Antibody variants against a RelE/ParE family toxin

The target, a type II toxin-antitoxin system RelE/ParE family toxin from Actinomycetes: MPERQIRFPEQAWQQVEALPQRLRWTVQRAIFHLLDEPVPTLADPFPPGDPLPGAYELHLPADGVTIWYVVTPHDGNEVISIQLVRVDT

The starting antibody Fv, heavy and light chains: VH: EVQLVQSGAEVKKPGESLKISCKGSGYDITDHAIGWVRQMPGEGLEWLGIIEPYYSVAKYSPSFQGQVTISVDKSINTAYLHWSSLKASDTAMYFCARIAVPIERDGSVNFLFDPWGQGTLVTVSS VL: EIQMTQSPSTLSASVGDRVTITCRASQSLETNLAWYQQKPGKAPKLLIYKASTLQSGVPSRFSASGSGTEFTLTISGLQPDDFATYYCQQALNINFAFGQGTKVEIK

Folding the sequences together gives this model.
């Protein structure tokens, strides 16, 4: 099994810092699962119709959150970069 | 104040079952993963496994897979470590800890044990 | 699985000494490394995370540095309260691993 890590580029970090506490827990739970399964059932290739390599959108409809992320392989390991955290209306 | 309070010390015989508890206070345990760590007498720390209690998903250290069961009762804010049949080699101090996941401005994410329960001494002898 | 190795295993020191503990990882952690202090009969206590960030309430005589595969914990001006066992922990992901520990004893 590859060793995986999570990165939050500055924009995504700012989005998480602006979230209410309940939604920060939602993001925390999501990254926990992505470490175990980087392309879970609720993830779709992103953008729709013409996806970028390794790019996915994880849908968390119960919490009204969508997470755009990129999985980059590196020497048998993987880096999961959280690009955007969107609160759905 | 966030606290984890563990059940009291146990003296058991080989072959007996045991379930020790870790009760959270000051927060809802479904908001964070809970880890279990073993410390054998005079030895270092060994992680046993974790549970993500919102979905009740447990992950075990390969060394302990199949030896213990980690569970949660959300209604009483409590996590458990369970042996169906104790061995003398299970004699140890057992800690629970909340998994803290700070996300830092530089983009790094750490997975940490904080806070810890006070520990439960389990002694298994004939 | 990432392996963590500490040195030394035991260290004898006097009050006021400067002590340094080393932790090595089998793979790069970047800065994803934590340090814990444990006193006999007590739970471990988080001291440092992200290789060098002091946890709230930790005295400033504790400092730490490192990145990649090699990390150090330094206590400048050792106090009686600092005689304990110290553990490093890989904090990169949820495949946790601790170093074997370094016991700091009174000389």

The site combines a helical face of the target, including W25, Q28, R29, F32, H33, L35 and D36, with its N-terminal stretch from E3 to F8 and nearby W13. The heavy chain covers most of the helical face and reaches F8 and W13 through CDR-H3, while the light chain mainly meets the N-terminal stretch.

Every structure here is a prediction, and every binding outcome is computed from those models rather than measured. Antibody residues are marked heavy or light and numbered sequentially along each chain. Each variant is built on the incumbent, the best design so far, and compared with it.

1. What does heavy A58I do? This CDR-H2 alanine has no steady contact with the target. Predicted binding is stronger, and the variant becomes the incumbent. The isoleucine makes no steady contact either. Elsewhere, heavy F111 picks up target I31, while a few peripheral contacts drop away. Any benefit is probably indirect, perhaps through the way the loop sits.

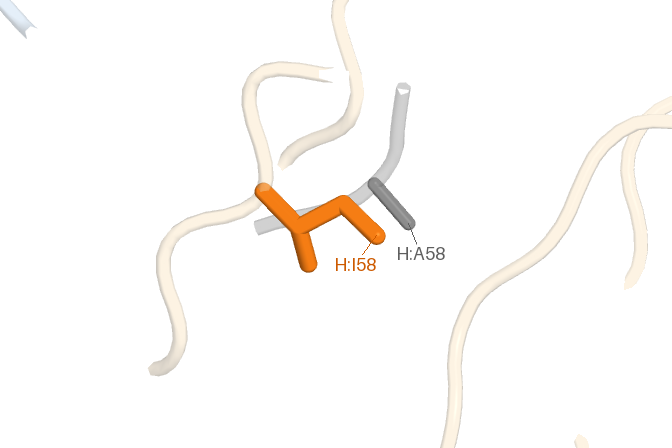
Heavy A58I, with no target residue near enough to draw; close-ups show the old side chain in gray, the new in orange and target residues in blue. In every panel, a dashed line is a polar contact in that particular model; the text follows the consensus of the predictions, so the two can differ.

2. How does heavy V57F fare next door? In the incumbent, this valine rests against target F32 and D36. The variant ranks higher, and the swap is kept. Phenylalanine holds both contacts and adds target H33, while heavy Y54 gains a hydrogen bond to target D63. The broad ring probably covers this aromatic patch of the helix more fully than valine can.

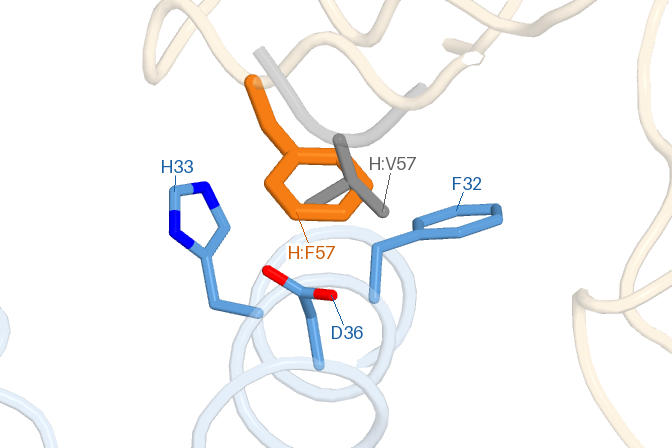
Heavy V57F beside target F32, H33 and D36.

3. What happens with light E30D? The CDR-L1 glutamate forms a salt bridge with target R7. The variant ranks about level, so the incumbent stays. Aspartate has the same charge but is one carbon shorter, and it only grazes R7. The salt bridge apparently contributes little here.

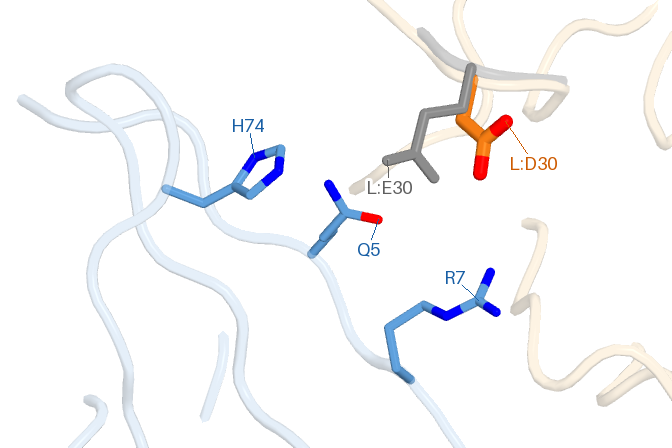
Light E30D with target Q5, R7 and H74.

4. What follows from heavy R105I? This CDR-H3 arginine lies against target W13. Predicted binding is weaker, and the swap is dropped. Isoleucine still touches W13, but the backbone of heavy V101 loses its hydrogen bond to target Q28. A long, positively charged side chain may suit the tryptophan ring better than a short, branched one.

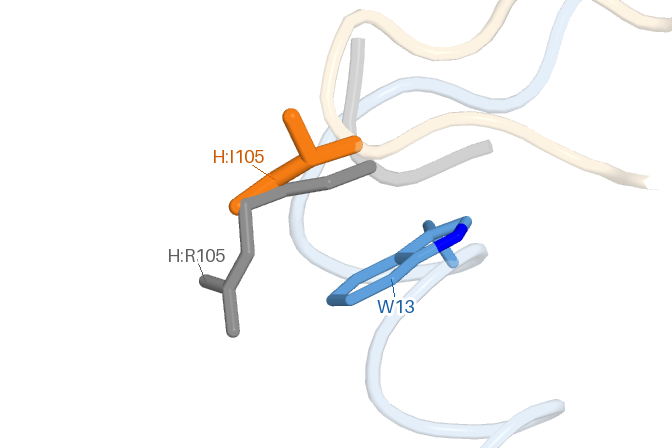
Heavy R105I next to target W13.

5. Where does heavy I103P rank? The isoleucine, also in CDR-H3, packs against target F8, and its backbone hydrogen-bonds to target W13. This variant scores far below the incumbent. Proline keeps the hydrogen bond and leans on W13 but leaves F8, and CDR-H2 loses some contacts with target D63. The likely costs are the missing hydrophobic contact and a backbone constraint that may reshape the loop.

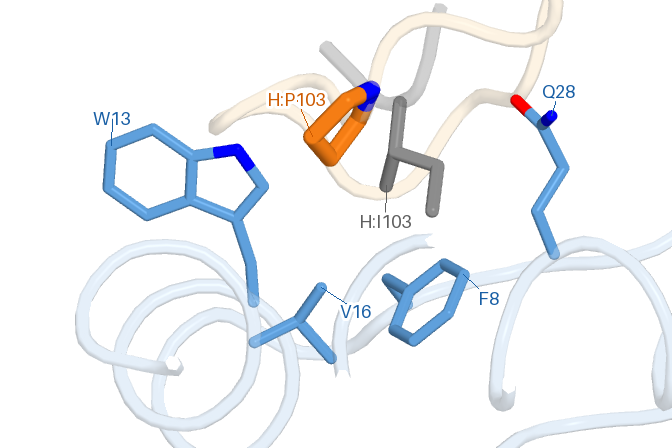
Heavy I103P among target F8, W13, V16 and Q28.

6. What comes of heavy F111L/light L92F? Heavy F111 sits against target I31, F32 and L35, and light L92 against target Q5. Predicted binding is much weaker, so neither swap is kept. Heavy L111 only brushes L35. Light F92 still meets Q5, but its neighbor light N93 loses contacts with target R4 and L35. Shrinking heavy 111 plausibly leaves a hydrophobic gap, though the larger light-chain residue could share the blame.

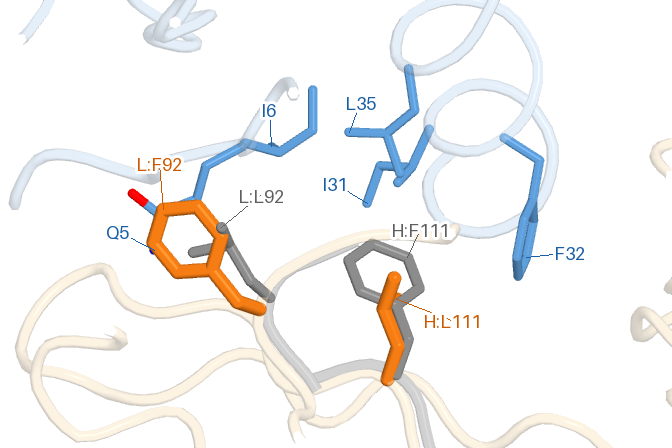
Heavy F111L/light L92F with target Q5, I6, I31, F32 and L35.

7. How does heavy Y55M/G107L compare? Heavy Y55 lies along target R29 and H33 and hydrogen-bonds to target D63, while heavy G107 forms a backbone-to-backbone hydrogen bond with target F8. The pair ranks far lower and is set aside. Leucine preserves that backbone bond. Methionine retains only R29, and heavy F57 also slips off H33. Losing the tyrosine's ring and hydroxyl is a reasonable explanation, although strain from replacing glycine cannot be excluded.

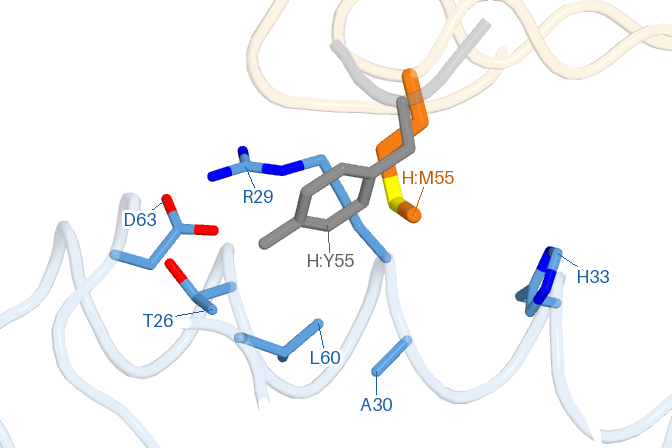
Heavy Y55M with target T26, R29, A30, H33, L60 and D63.

8. What is the effect of heavy D31F/G107K? Heavy D31, in CDR-H1, rests on target W25, and heavy G107 again supplies the backbone bond to target F8. The incumbent stays, as the variant scores far below it. Phenylalanine still meets W25, but lysine hardly reaches the target, and the bond to F8 passes to heavy D106. That shift suggests a rearranged CDR-H3, though the two swaps cannot be judged separately.

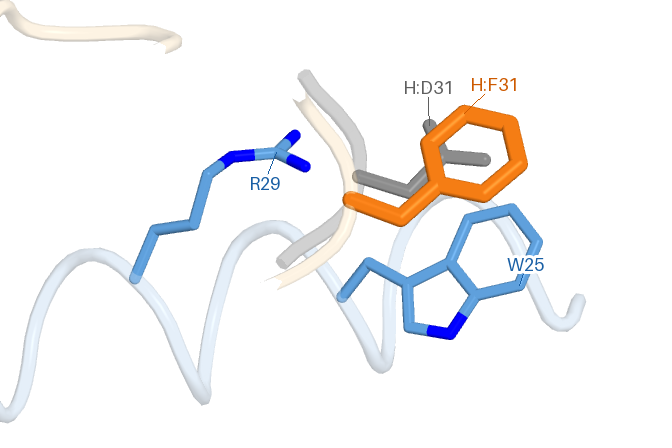
Heavy D31F near target W25 and R29.

9. What about heavy I103V? The isoleucine contacts target F8 through packing and target W13 through its backbone. The variant ranks lower and is not kept. Valine touches both residues, but the hydrogen bond to W13 disappears, as does the one from heavy V101 to target Q28. Being one carbon smaller, it may seat the loop differently. The penalty is milder than with proline, which fits valine's continued contact with F8.

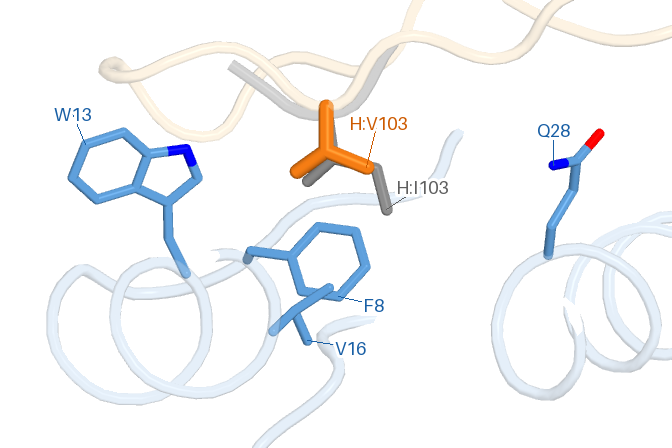
Heavy I103V with target F8, W13, V16 and Q28.

10. Where does heavy T30I/light L92M land? The backbone of heavy T30 hydrogen-bonds to target R29, and light L92 packs against target Q5. Predicted binding is stronger, and both swaps pass into the new incumbent. Heavy I30 makes only glancing contact with R29, while light M92 stays on Q5. Flexible methionine may fit there more comfortably, but the contacts do not explain the gain, and neither swap can be credited alone.

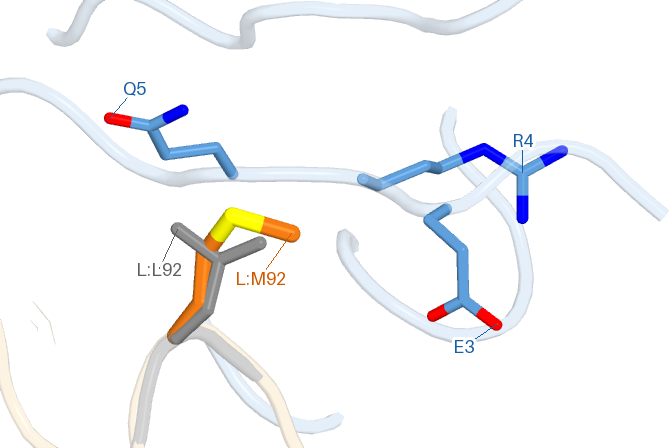
Light L92M beside target E3, R4 and Q5.

11. What does heavy A33I/Y54P bring? Heavy A33 touches target F32, while heavy Y54 lies against target R29 and D63 and hydrogen-bonds to the latter. The variant ranks far lower and is discarded. The model cannot place it on the target with confidence, so its contacts are unknown. Proline may distort CDR-H2 as well as removing the tyrosine's contacts, and isoleucine may crowd F32.

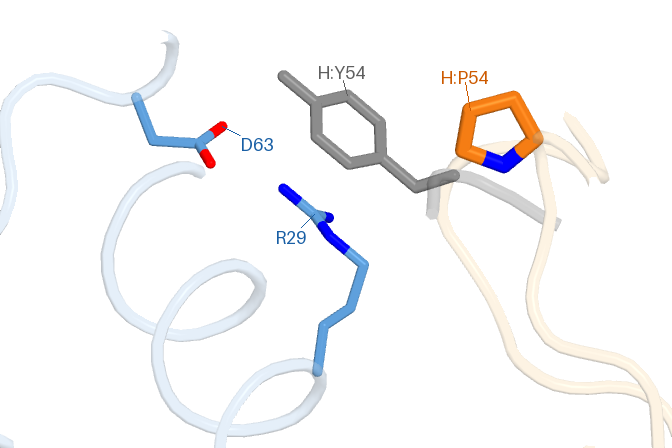
Heavy Y54P with target R29 and D63.

12. How does heavy V101I turn out? This CDR-H3 valine packs against target Q28 and F32, with a backbone hydrogen bond to Q28. It outranks the new variant and stays in place. Isoleucine makes all the same contacts, so they offer no explanation. The space may simply be too snug for an extra carbon.

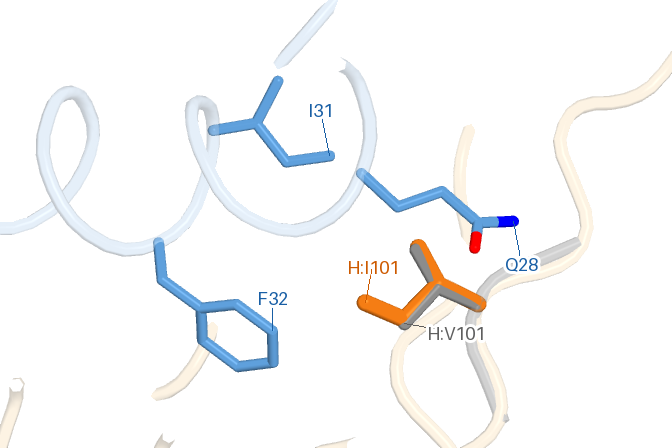
Heavy V101I against target Q28, I31 and F32.

13. What does heavy I103E change? The incumbent's isoleucine still has its packing on target F8 and its backbone bond to target W13. Predicted binding is far weaker, and the swap is rejected. Glutamate loses both interactions and merely lies against W13, and heavy D31 loses a backbone bond to target R29. A charged group is probably costly between these aromatic residues. Across the three replacements, the two that leave F8 fare worst.

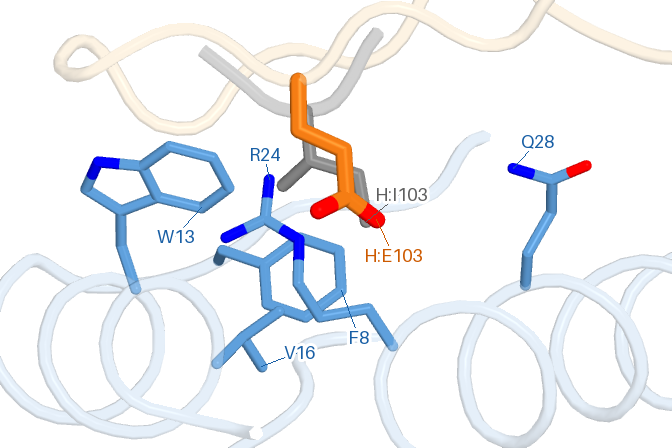
Heavy I103E among target F8, W13, V16, R24 and Q28.

14. What results from heavy D31N/A33V? Heavy D31 rests on target W25 and, in this incumbent, holds target R29 by a salt bridge and a backbone hydrogen bond. Heavy A33 touches target F32. The ranking is essentially unchanged, and the incumbent remains. Asparagine keeps only W25, and valine stays on F32. Heavy E52 gains a hydrogen bond to target H33, while heavy V101 loses its bond to target Q28. Either these bonds matter little or the gains and losses cancel.

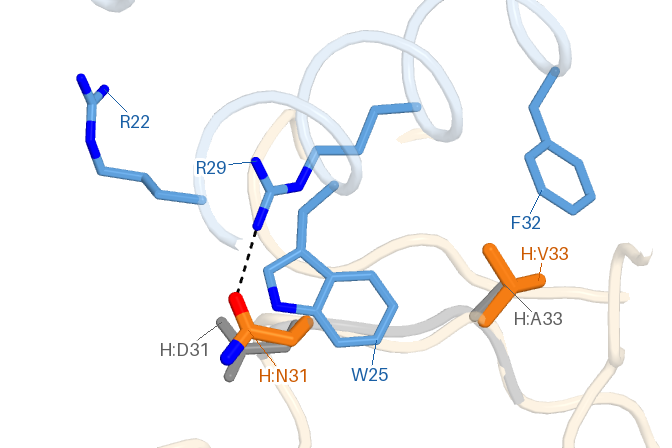
Heavy D31N/A33V with target R22, W25, R29 and F32.

15. How does heavy I30Y score? The isoleucine only skims target R29. The variant scores about even with the incumbent and is not adopted. Tyrosine is just as detached, which suggests that this position lies at the rim and has room for different side chains.

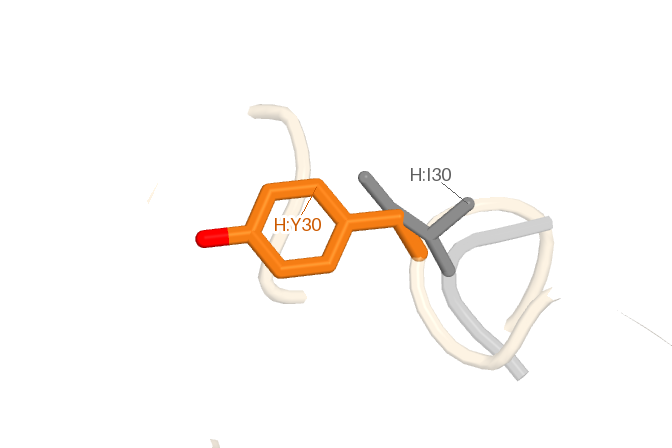
Heavy I30Y, with no target residue close enough to draw.

The best design overall is variant 10, which carries heavy T30I/V57F/A58I and light L92M. It ranks far above the starting antibody, and its interface is predicted with confidence.

Its sequences: VH: EVQLVQSGAEVKKPGESLKISCKGSGYDIIDHAIGWVRQMPGEGLEWLGIIEPYYSFIKYSPSFQGQVTISVDKSINTAYLHWSSLKASDTAMYFCARIAVPIERDGSVNFLFDPWGQGTLVTVSS VL: EIQMTQSPSTLSASVGDRVTITCRASQSLETNLAWYQQKPGKAPKLLIYKASTLQSGVPSRFSASGSGTEFTLTISGLQPDDFATYYCQQAMNINFAFGQGTKVEIK

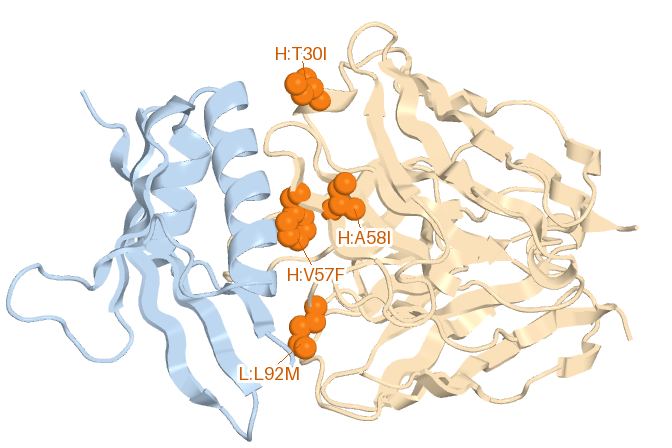
The whole final complex, with the target in pale blue, the antibody in pale orange and the side chains that differ from the start as orange spheres.

What does this target want from a binder? The predictions favor close hydrophobic cover around target F32: phenylalanine at heavy 57, reaching H33 as well, and valine rather than isoleucine at heavy 101. At target F8 and W13, they favor isoleucine at heavy 103 and arginine at heavy 105. Swaps made only in pairs give more tentative support for phenylalanine at heavy 111 against target I31, F32 and L35, for tyrosines at heavy 54 and 55 against target R29 and D63, and for glycine at heavy 107.

The best design also has isoleucine at heavy 58 and methionine at light 92, though its contacts do not show why either might help. Heavy 30 accepts isoleucine or tyrosine, and the salt bridges from light 30 and heavy 31 appear dispensable. The predictions argue against proline, negative charge or a smaller side chain at heavy 103 and, less firmly, against replacing the interface aromatics or adding bulk at heavy 107.